The target is a TF-B3 domain-containing protein from Arachis.

Target sequence: MPSLANFRFFKFIIPNMDNQIRMPTALSNLVRETMSNPIEISTTNGQSWSISWGVEEEHPHRIVFTGGWRDFCKHYHLRISSMLLLSYHQPKFFYVAIHGTSFCEINYGR

Starting minibinder sequence: DEFLFLYEDVDGKELAFRISRRDIEEVHEEFVSYVRDALERGDDSDDGFRDLRRKIKDFLEEKKGLKPLPQ

Backbone model:
Amino acid sequence: MPSLANFRFFKFIIPNMDNQIRMPTALSNLVRETMSNPIEISTTNGQSWSISWGVEEEHPHRIVFTGGWRDFCKHYHLRISSMLLLSYHQPKFFYVAIHGTSFCEINYGR
Amino acid sequence: DEFLFLYEDVDGKELAFRISRRDIEEVHEEFVSYVRDALERGDDSDDGFRDLRRKIKDFLEEKKGLKPLPQ
Repeated sequence: MPSLANFRFFKFIIPNMDNQIRMPTALSNLVRETMSNPIEISTTNGQSWSISWGVEEEHPHRIVFTGGWRDFCKHYHLRISSMLLLSYHQPKFFYVAIHGTSFCEINYGR
Repeated sequence: DEFLFLYEDVDGKELAFRISRRDIEEVHEEFVSYVRDALERGDDSDDGFRDLRRKIKDFLEEKKGLKPLPQ
């Protein structure tokens, strides 16, 4: 199994991802017993979000971010074609960089 | 500085490609282009987004020469 150190992945935003987002199977298999719930998601400029999550009942039992995820998406105006770069830092938080349709990282505001 | 591209194919199988940050930018541009084309056709259905997944997979394999990682 690959190491958890620097588990980094990206996702494109497609329709219906504003309510929930599924984590990779490989990450879920490694961390569903140990990852903090809620989990902290920190943007590049240090804004912090608390996201609750669950595990799907059906195999392969992927972790799914749910509570707080819609507020996160609304705040940053995530759209179809937005891209998220995520890094898991065990056991406590994800670091996220958001790139908009200009392909540049967004301005997170003040 | 590398990231995994994780994308679920039409059979529900998760694809994982190891991609440099530079290649991520190219994949993002291709994705935006495919989305724009689909919207111009009025195709925002599940079938349209299945086609986008296939196009990104083809781009990674054919244009970038990447192979999916073993499961």

All structures and binding outcomes here are computed predictions, and none has been measured.

## Variant 1: F5M, L6V, V27I

On the binder's first strand, Phe5 rests against target Phe10 and Phe12, and Leu6 against target Phe9 and Pro24. Val27, on the first helix, also meets target Phe10 and Phe12. With all three substituted, predicted binding is improved, and this variant becomes the reference, the design that is next built on and compared against.

Met5 keeps both partners, while Ile27 keeps only Phe12. Val6 leaves Phe9, but its backbone now hydrogen-bonds to target Phe10 and Lys11. Closer strand pairing may help, though no single substitution can be credited.

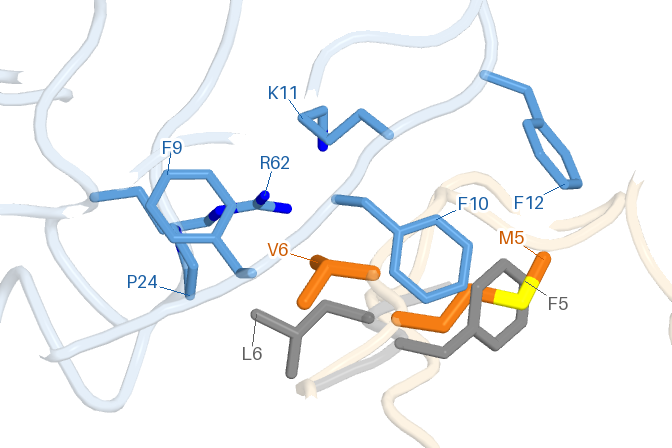
L6V and F5M near target Phe9, Phe10, Phe12 and Pro24, with old side chains gray, new ones orange and target residues blue. Only one of the repeated predictions is pictured each time, with dashes for its possible hydrogen bonds; the discussion ignores those that don't recur across predictions.

## Variant 2: E14R, I24T, F31V

Glu14, on the binder's second strand, forms a salt bridge with target Arg62 and hydrogen-bonds to Thr25. On the first helix, Ile24 touches target Phe10, Met83 and Phe103, and Phe31 touches target Phe12, Ile14 and Ser81. Predicted binding is sharply reduced, so the reference stays.

The binder cannot be placed reliably, leaving its new contacts unknown. A positive charge near Arg62 and the loss of hydrophobic bulk are both plausible causes.

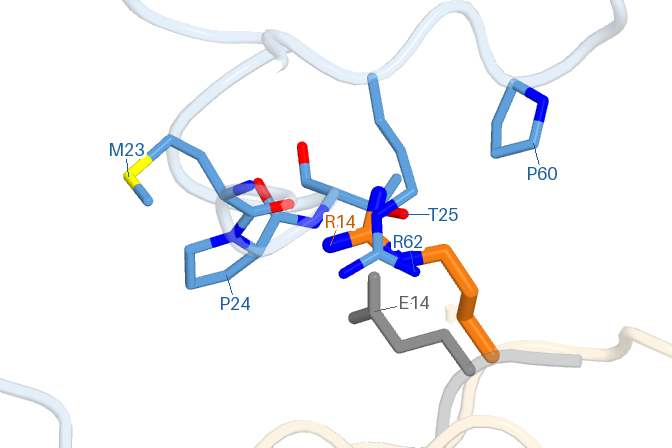
E14R laid onto the earlier design's pose, near target Thr25 and Arg62.

## Variant 3: V6D

Binder Val6 lies against target Pro24, with backbone hydrogen bonds to target Phe10 and Lys11. Aspartate here is predicted to stabilize the complex and is carried forward.

Asp6 still touches Pro24 and trades those hydrogen bonds for salt bridges to target Lys11 and Arg62. As this is the only substitution, the likely explanation is that a negative charge suits the two basic neighbors.

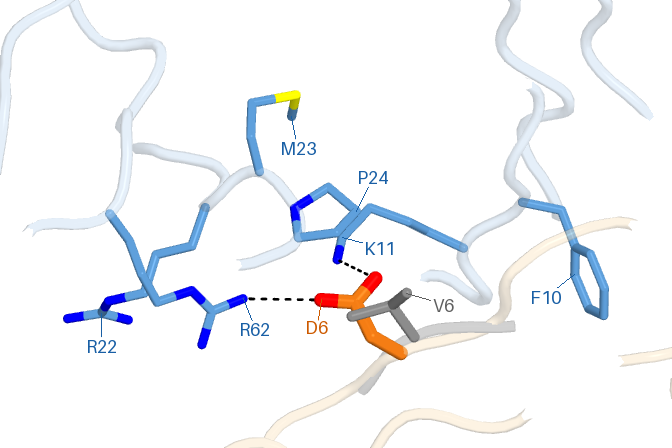
V6D beside target Lys11, Pro24 and Arg62.

## Variant 4: I19V, I27W, F31D

Ile19, on the binder's second strand, contacts target Phe10. On the helix, Ile27 and Phe31 share target Phe12, with Phe31 also reaching target Ile14 and Ser81. The variant is expected to be a much weaker binder and is set aside.

No dependable pose emerges. Aspartate would put a charge against nonpolar side chains and tryptophan might crowd Phe12, but these effects cannot be separated from the shortening of Ile19.

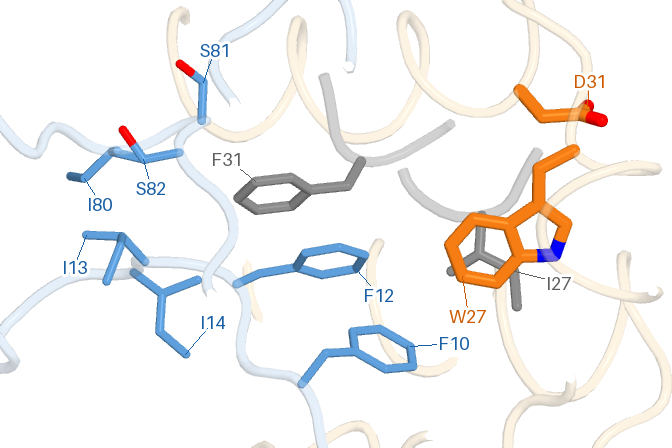
F31D and I27W laid onto the earlier design's pose, near target Phe10, Phe12 and Ile14.

## Variant 5: E8Q, E25A

Glu8, on the binder's first strand, makes a salt bridge to target Arg62, while Glu25, on the first helix, leans on target Phe103. Removing both charges is predicted to destabilize the complex greatly, and the reference is retained.

Gln8 loses the bridge and only grazes target Arg22, whereas Ala25 still reaches Phe103. Binder Glu14 gains a bridge to Arg22 but loses its hydrogen bond to the target Thr25 backbone. The missing charge at position 8 is a reasonable suspect, although E25A may contribute.

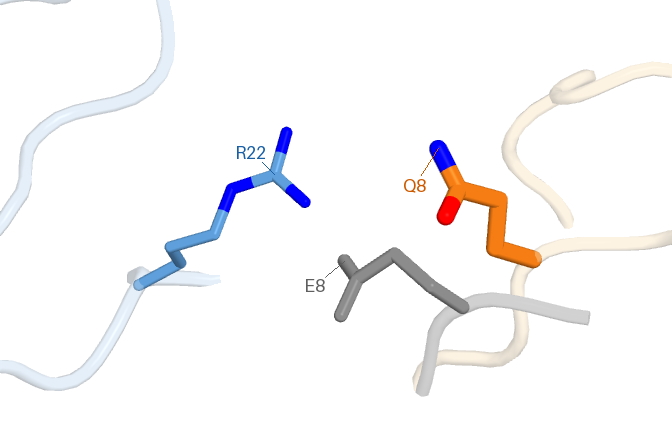
E8Q near target Arg22, with the old binder laid onto the new pose.

## Variant 6: L4V, H28L

Leu4, on the binder's first strand, touches target Phe7, Phe9 and Pro24 and pairs with the backbone of Arg8 and Phe10. On the binder's helix, His28 sits among target Phe12, Met83, Thr101 and Phe103 and hydrogen-bonds to the Ser81 backbone. Predicted binding is greatly reduced, and neither substitution is kept.

Val4 preserves the pairing but packs only against Phe9. Leu28 cannot make the side-chain hydrogen bond and also loses Thr101, while binder Ile24 parts from target Met83 and Phe103. Looser packing and the missing polar contact may both matter.

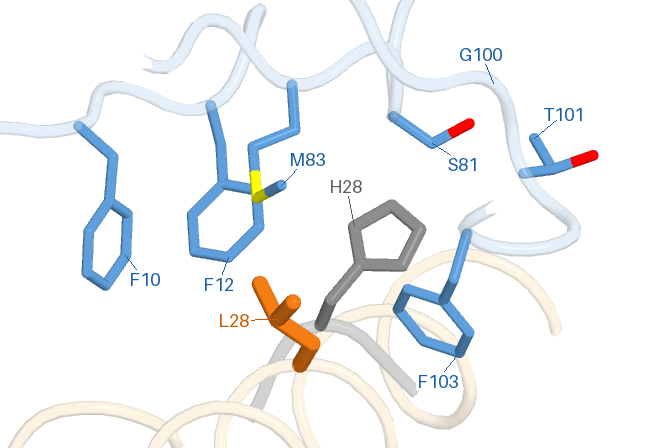
H28L among target Phe12, Ser81, Met83 and Phe103.

## Variant 7: F3W

Phe3, on the binder's first strand, lies across target Arg8, Phe9, Phe10 and Leu85. With tryptophan, predicted binding is essentially unchanged, so the reference keeps Phe3.

Trp3 has the same partners, and binder His28 loses touch with target Thr101. The site seems to accommodate a larger ring without clearly rewarding it.

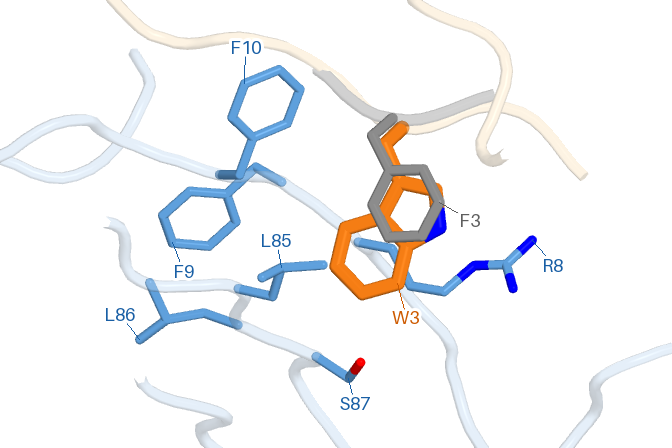
F3W against target Arg8, Phe9, Phe10 and Leu85.

## Variant 8: E8D

This substitution shortens binder Glu8, a salt-bridge partner of target Arg62. The variant is expected to bind about as well as the reference and is not adopted.

Asp8 still bridges to Arg62 and also pairs with target Arg22. Alongside the variant containing Gln8, this suggests that charge matters more than length here.

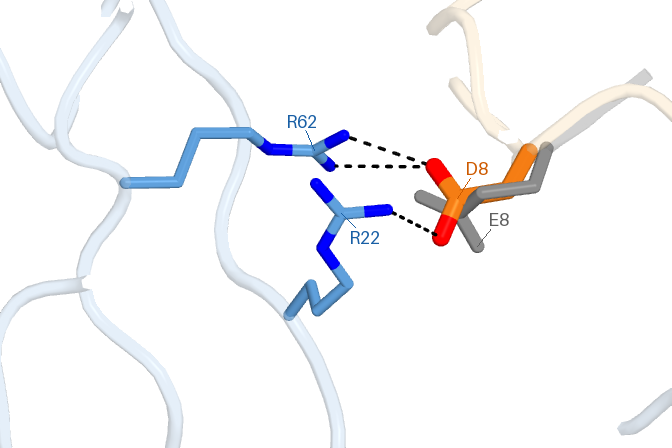
E8D with target Arg22 and Arg62.

## Variant 9: Y7E, F31Y

Tyr7, on the binder's first strand, only brushes target Ile14, while binder Phe31 packs against target Phe12, Ile14 and Ser81. The pair is predicted to destabilize the complex strongly and is dropped.

Glu7 makes no lasting contact, Tyr31 retains only Phe12, and binder His28 loses its hydrogen bond to Ser81. The added hydroxyl may fit poorly in this largely nonpolar site, though the new charge at position 7 could also be responsible.

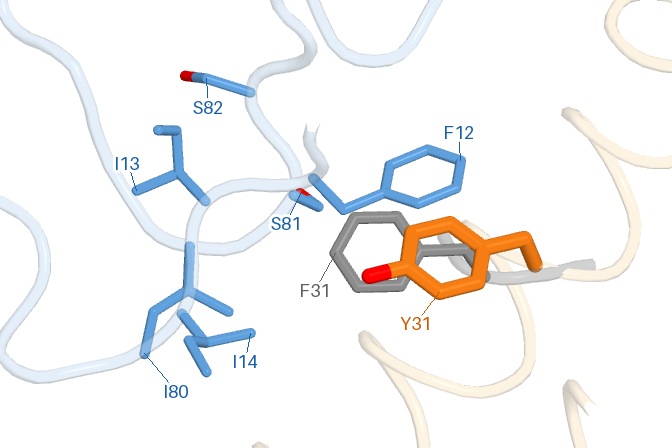
F31Y near target Phe12, Ile14 and Ser81.

## Variant 10: D6K

Binder Asp6 touches target Pro24 and bridges to Lys11 and Arg62. Reversing its charge greatly reduces predicted binding, so aspartate stays.

The modeled placement is too uncertain for contacts to be read. Repulsion from Lys11 and Arg62 would fit the predicted order at this position: aspartate first, neutral valine next, lysine last.

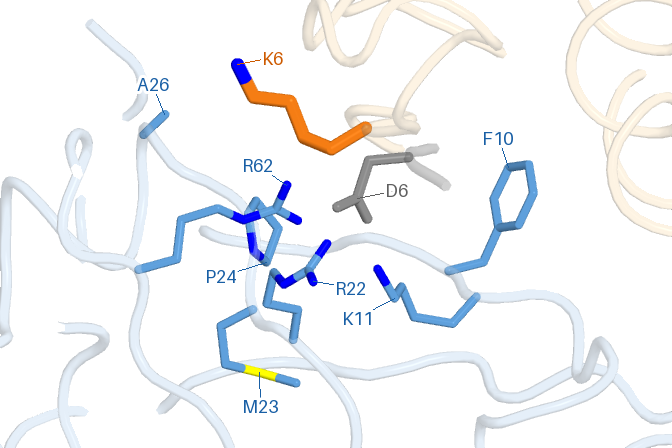
D6K near target Lys11, Pro24 and Arg62.

## Variant 11: E14I, F31M

Binder Glu14 makes polar contacts with target Thr25 and Arg62, and binder Phe31 covers target Phe12, Ile14 and Ser81. A far weaker binder is expected from these substitutions, and the reference stands.

There is no trustworthy pose to inspect. Isoleucine cannot reproduce glutamate's polar interactions, and methionine, though hydrophobic, lacks a flat, rigid ring. Either could account for the loss.

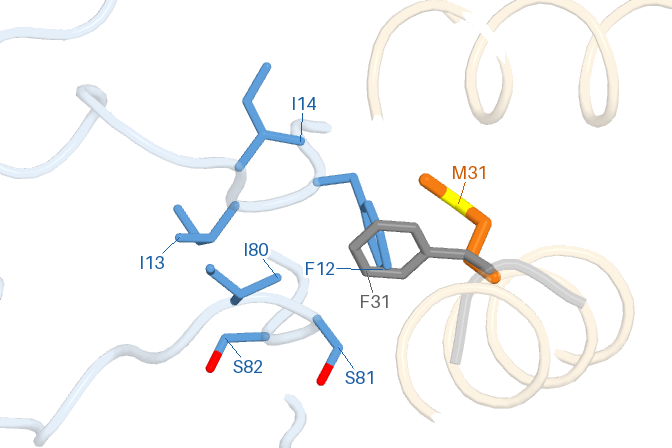
F31M near target Phe12, Ile14 and Ser81.

## Variant 12: E25L, V32I, V35I

Along the binder's first helix, Glu25, Val32 and Val35 touch target Phe103, Thr101 and Ile80, respectively. Predicted binding is reduced when all three become more hydrophobic, so none is carried forward.

Each keeps its partner, and both isoleucines also reach target Ser81, while binder Phe3 loses target Phe9. These contacts do not readily explain the decline, a reminder that touching more of the target need not help.

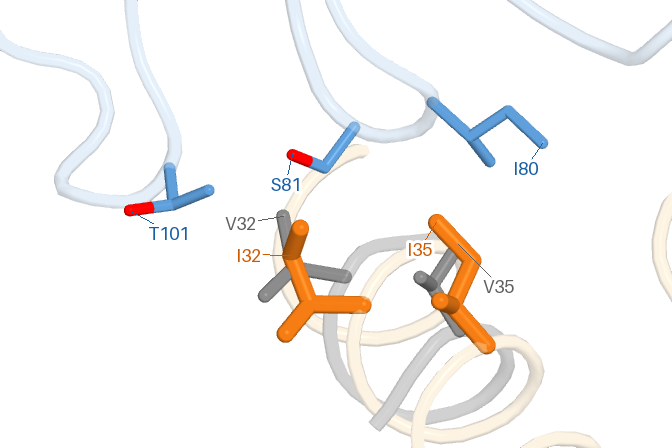
V32I and V35I beside target Ile80, Ser81 and Thr101.

## Variant 13: E40A

Glu40, far along the binder's first helix, has no persistent contact with the target. Alanine leaves predicted binding about the same, and the reference is kept.

Ala40 is likewise out of contact, which probably explains why the change matters so little.

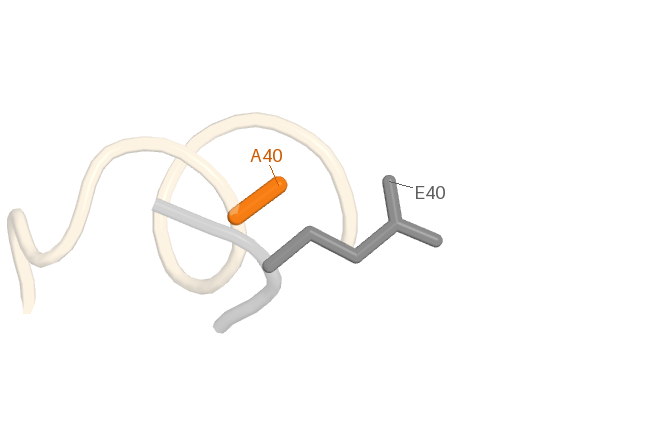
E40A, with no target residue close enough to be drawn.

## Variant 14: F3W, Y7L

On the binder's first strand, Phe3 contacts target Arg8, Phe9, Phe10 and Leu85, and Tyr7 skims target Ile14. Together the substitutions improve predicted binding, making this the new reference.

Trp3 keeps the same partners, and Leu7 has no stable target contact. Nearby, binder Asp6 gains a backbone hydrogen bond to target Phe10, binder Glu8 gains a salt bridge to target Lys11, and binder Arg21 is no longer close to the like-charged target Arg8. Since F3W alone was neutral, Y7L or the combination appears responsible, perhaps by letting the strand settle better.

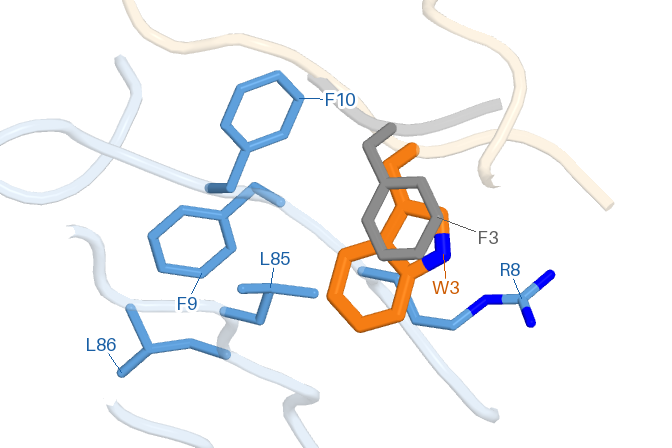
F3W beside target Arg8, Phe9, Phe10 and Leu85.

## Variant 15: E14Y, E25D

Binder Glu14 hydrogen-bonds to target Thr25 and bridges to Arg62, while binder Glu25 only just reaches target Phe103. This variant is expected to be a weaker binder and is not kept.

Tyr14 exchanges those polar contacts for packing against target Pro60, and Asp25 has no regular partner. Binder Asp6 picks up a hydrogen bond to target Thr25 but loses its bridge to Lys11. Disruption of this charged network is a likely cause, though E25D may share in it.

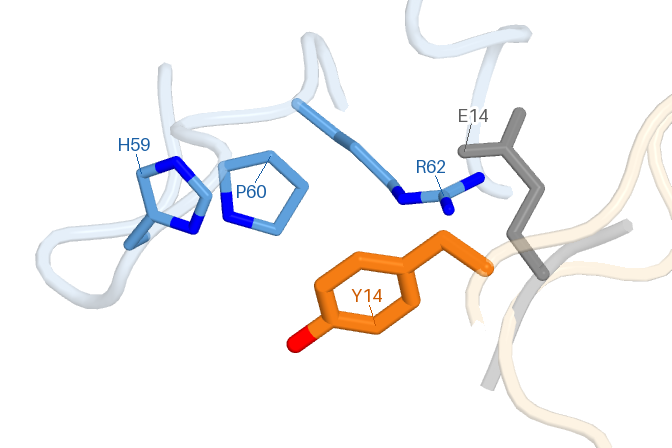
E14Y near target His59, Pro60 and Arg62, with the old binder laid onto the new pose.

## Variant 16: L4W

Binder Leu4 nestles among target Phe7, Phe9 and Pro24 while pairing with the target backbone. Tryptophan is predicted to destabilize the complex severely, so leucine remains.

Trp4 retains the pairing and both phenylalanines but touches target Ala26 in place of Pro24. Binder Asp6 loses its backbone hydrogen bond to target Phe10 and its packing against Lys11 and Pro24. The bulky ring probably displaces the neighboring stretch of strand.

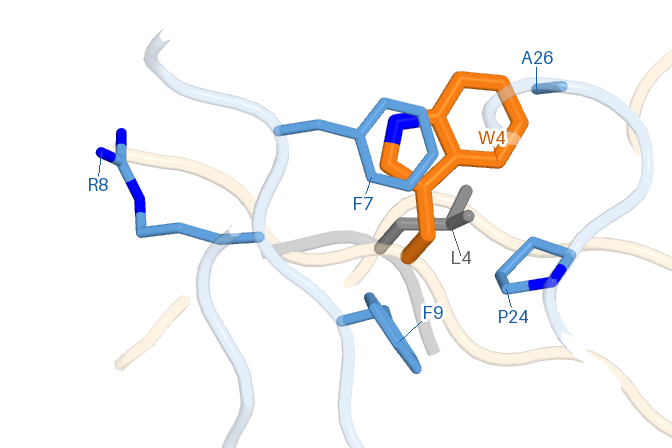
L4W among target Phe7, Phe9, Pro24 and Ala26.

## The final design and what the target favors

The best design is variant 14, which carries F3W, F5M, L6D, Y7L and V27I relative to the start. Its predicted binding is greatly improved over the starting design, and its interface is modeled with confidence.

Final sequence: DEWLMDLEDVDGKELAFRISRRDIEEIHEEFVSYVRDALERGDDSDDGFRDLRRKIKDFLEEKKGLKPLPQ

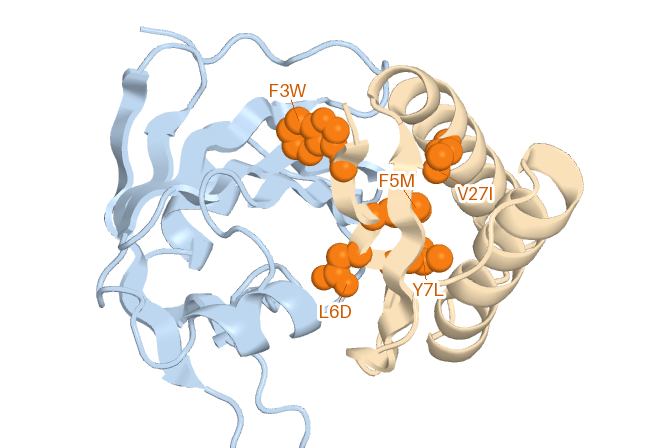
The whole final complex, with the target pale blue, the binder pale orange and side chains that differ from the start as orange spheres.

The predictions favor a binder strand that pairs with the backbone of target Arg8 and Phe10 through positions 4 and 6. Position 3 accepts phenylalanine or tryptophan, and methionine at 5 covers target Phe10 and Phe12. Position 4 appears to need leucine's intermediate size: tryptophan fares poorly alone, as does valine alongside H28L. Leucine at 7 is favored in the presence of Trp3, apparently indirectly.

Around target Lys11 and Arg62, the predictions favor acidic side chains at binder positions 6, 8 and 14. The evidence is cleanest for Asp6. Either acid serves at 8, and Glu14 adds hydrogen bonding to target Thr25.

On the binder's first helix, they favor Ile24, Ile27, His28 and Phe31 over the hydrophobic patch of target Phe10, Phe12, Ile14 and Met83, with His28 also hydrogen-bonding to target Ser81. Every variant replacing binder Glu14, Glu25 or Phe31 has reduced predicted binding, although none changes those residues alone. The predictions argue against neutralizing or reversing the acidic cluster, crowding position 4, or putting a smaller or more polar side chain at 31.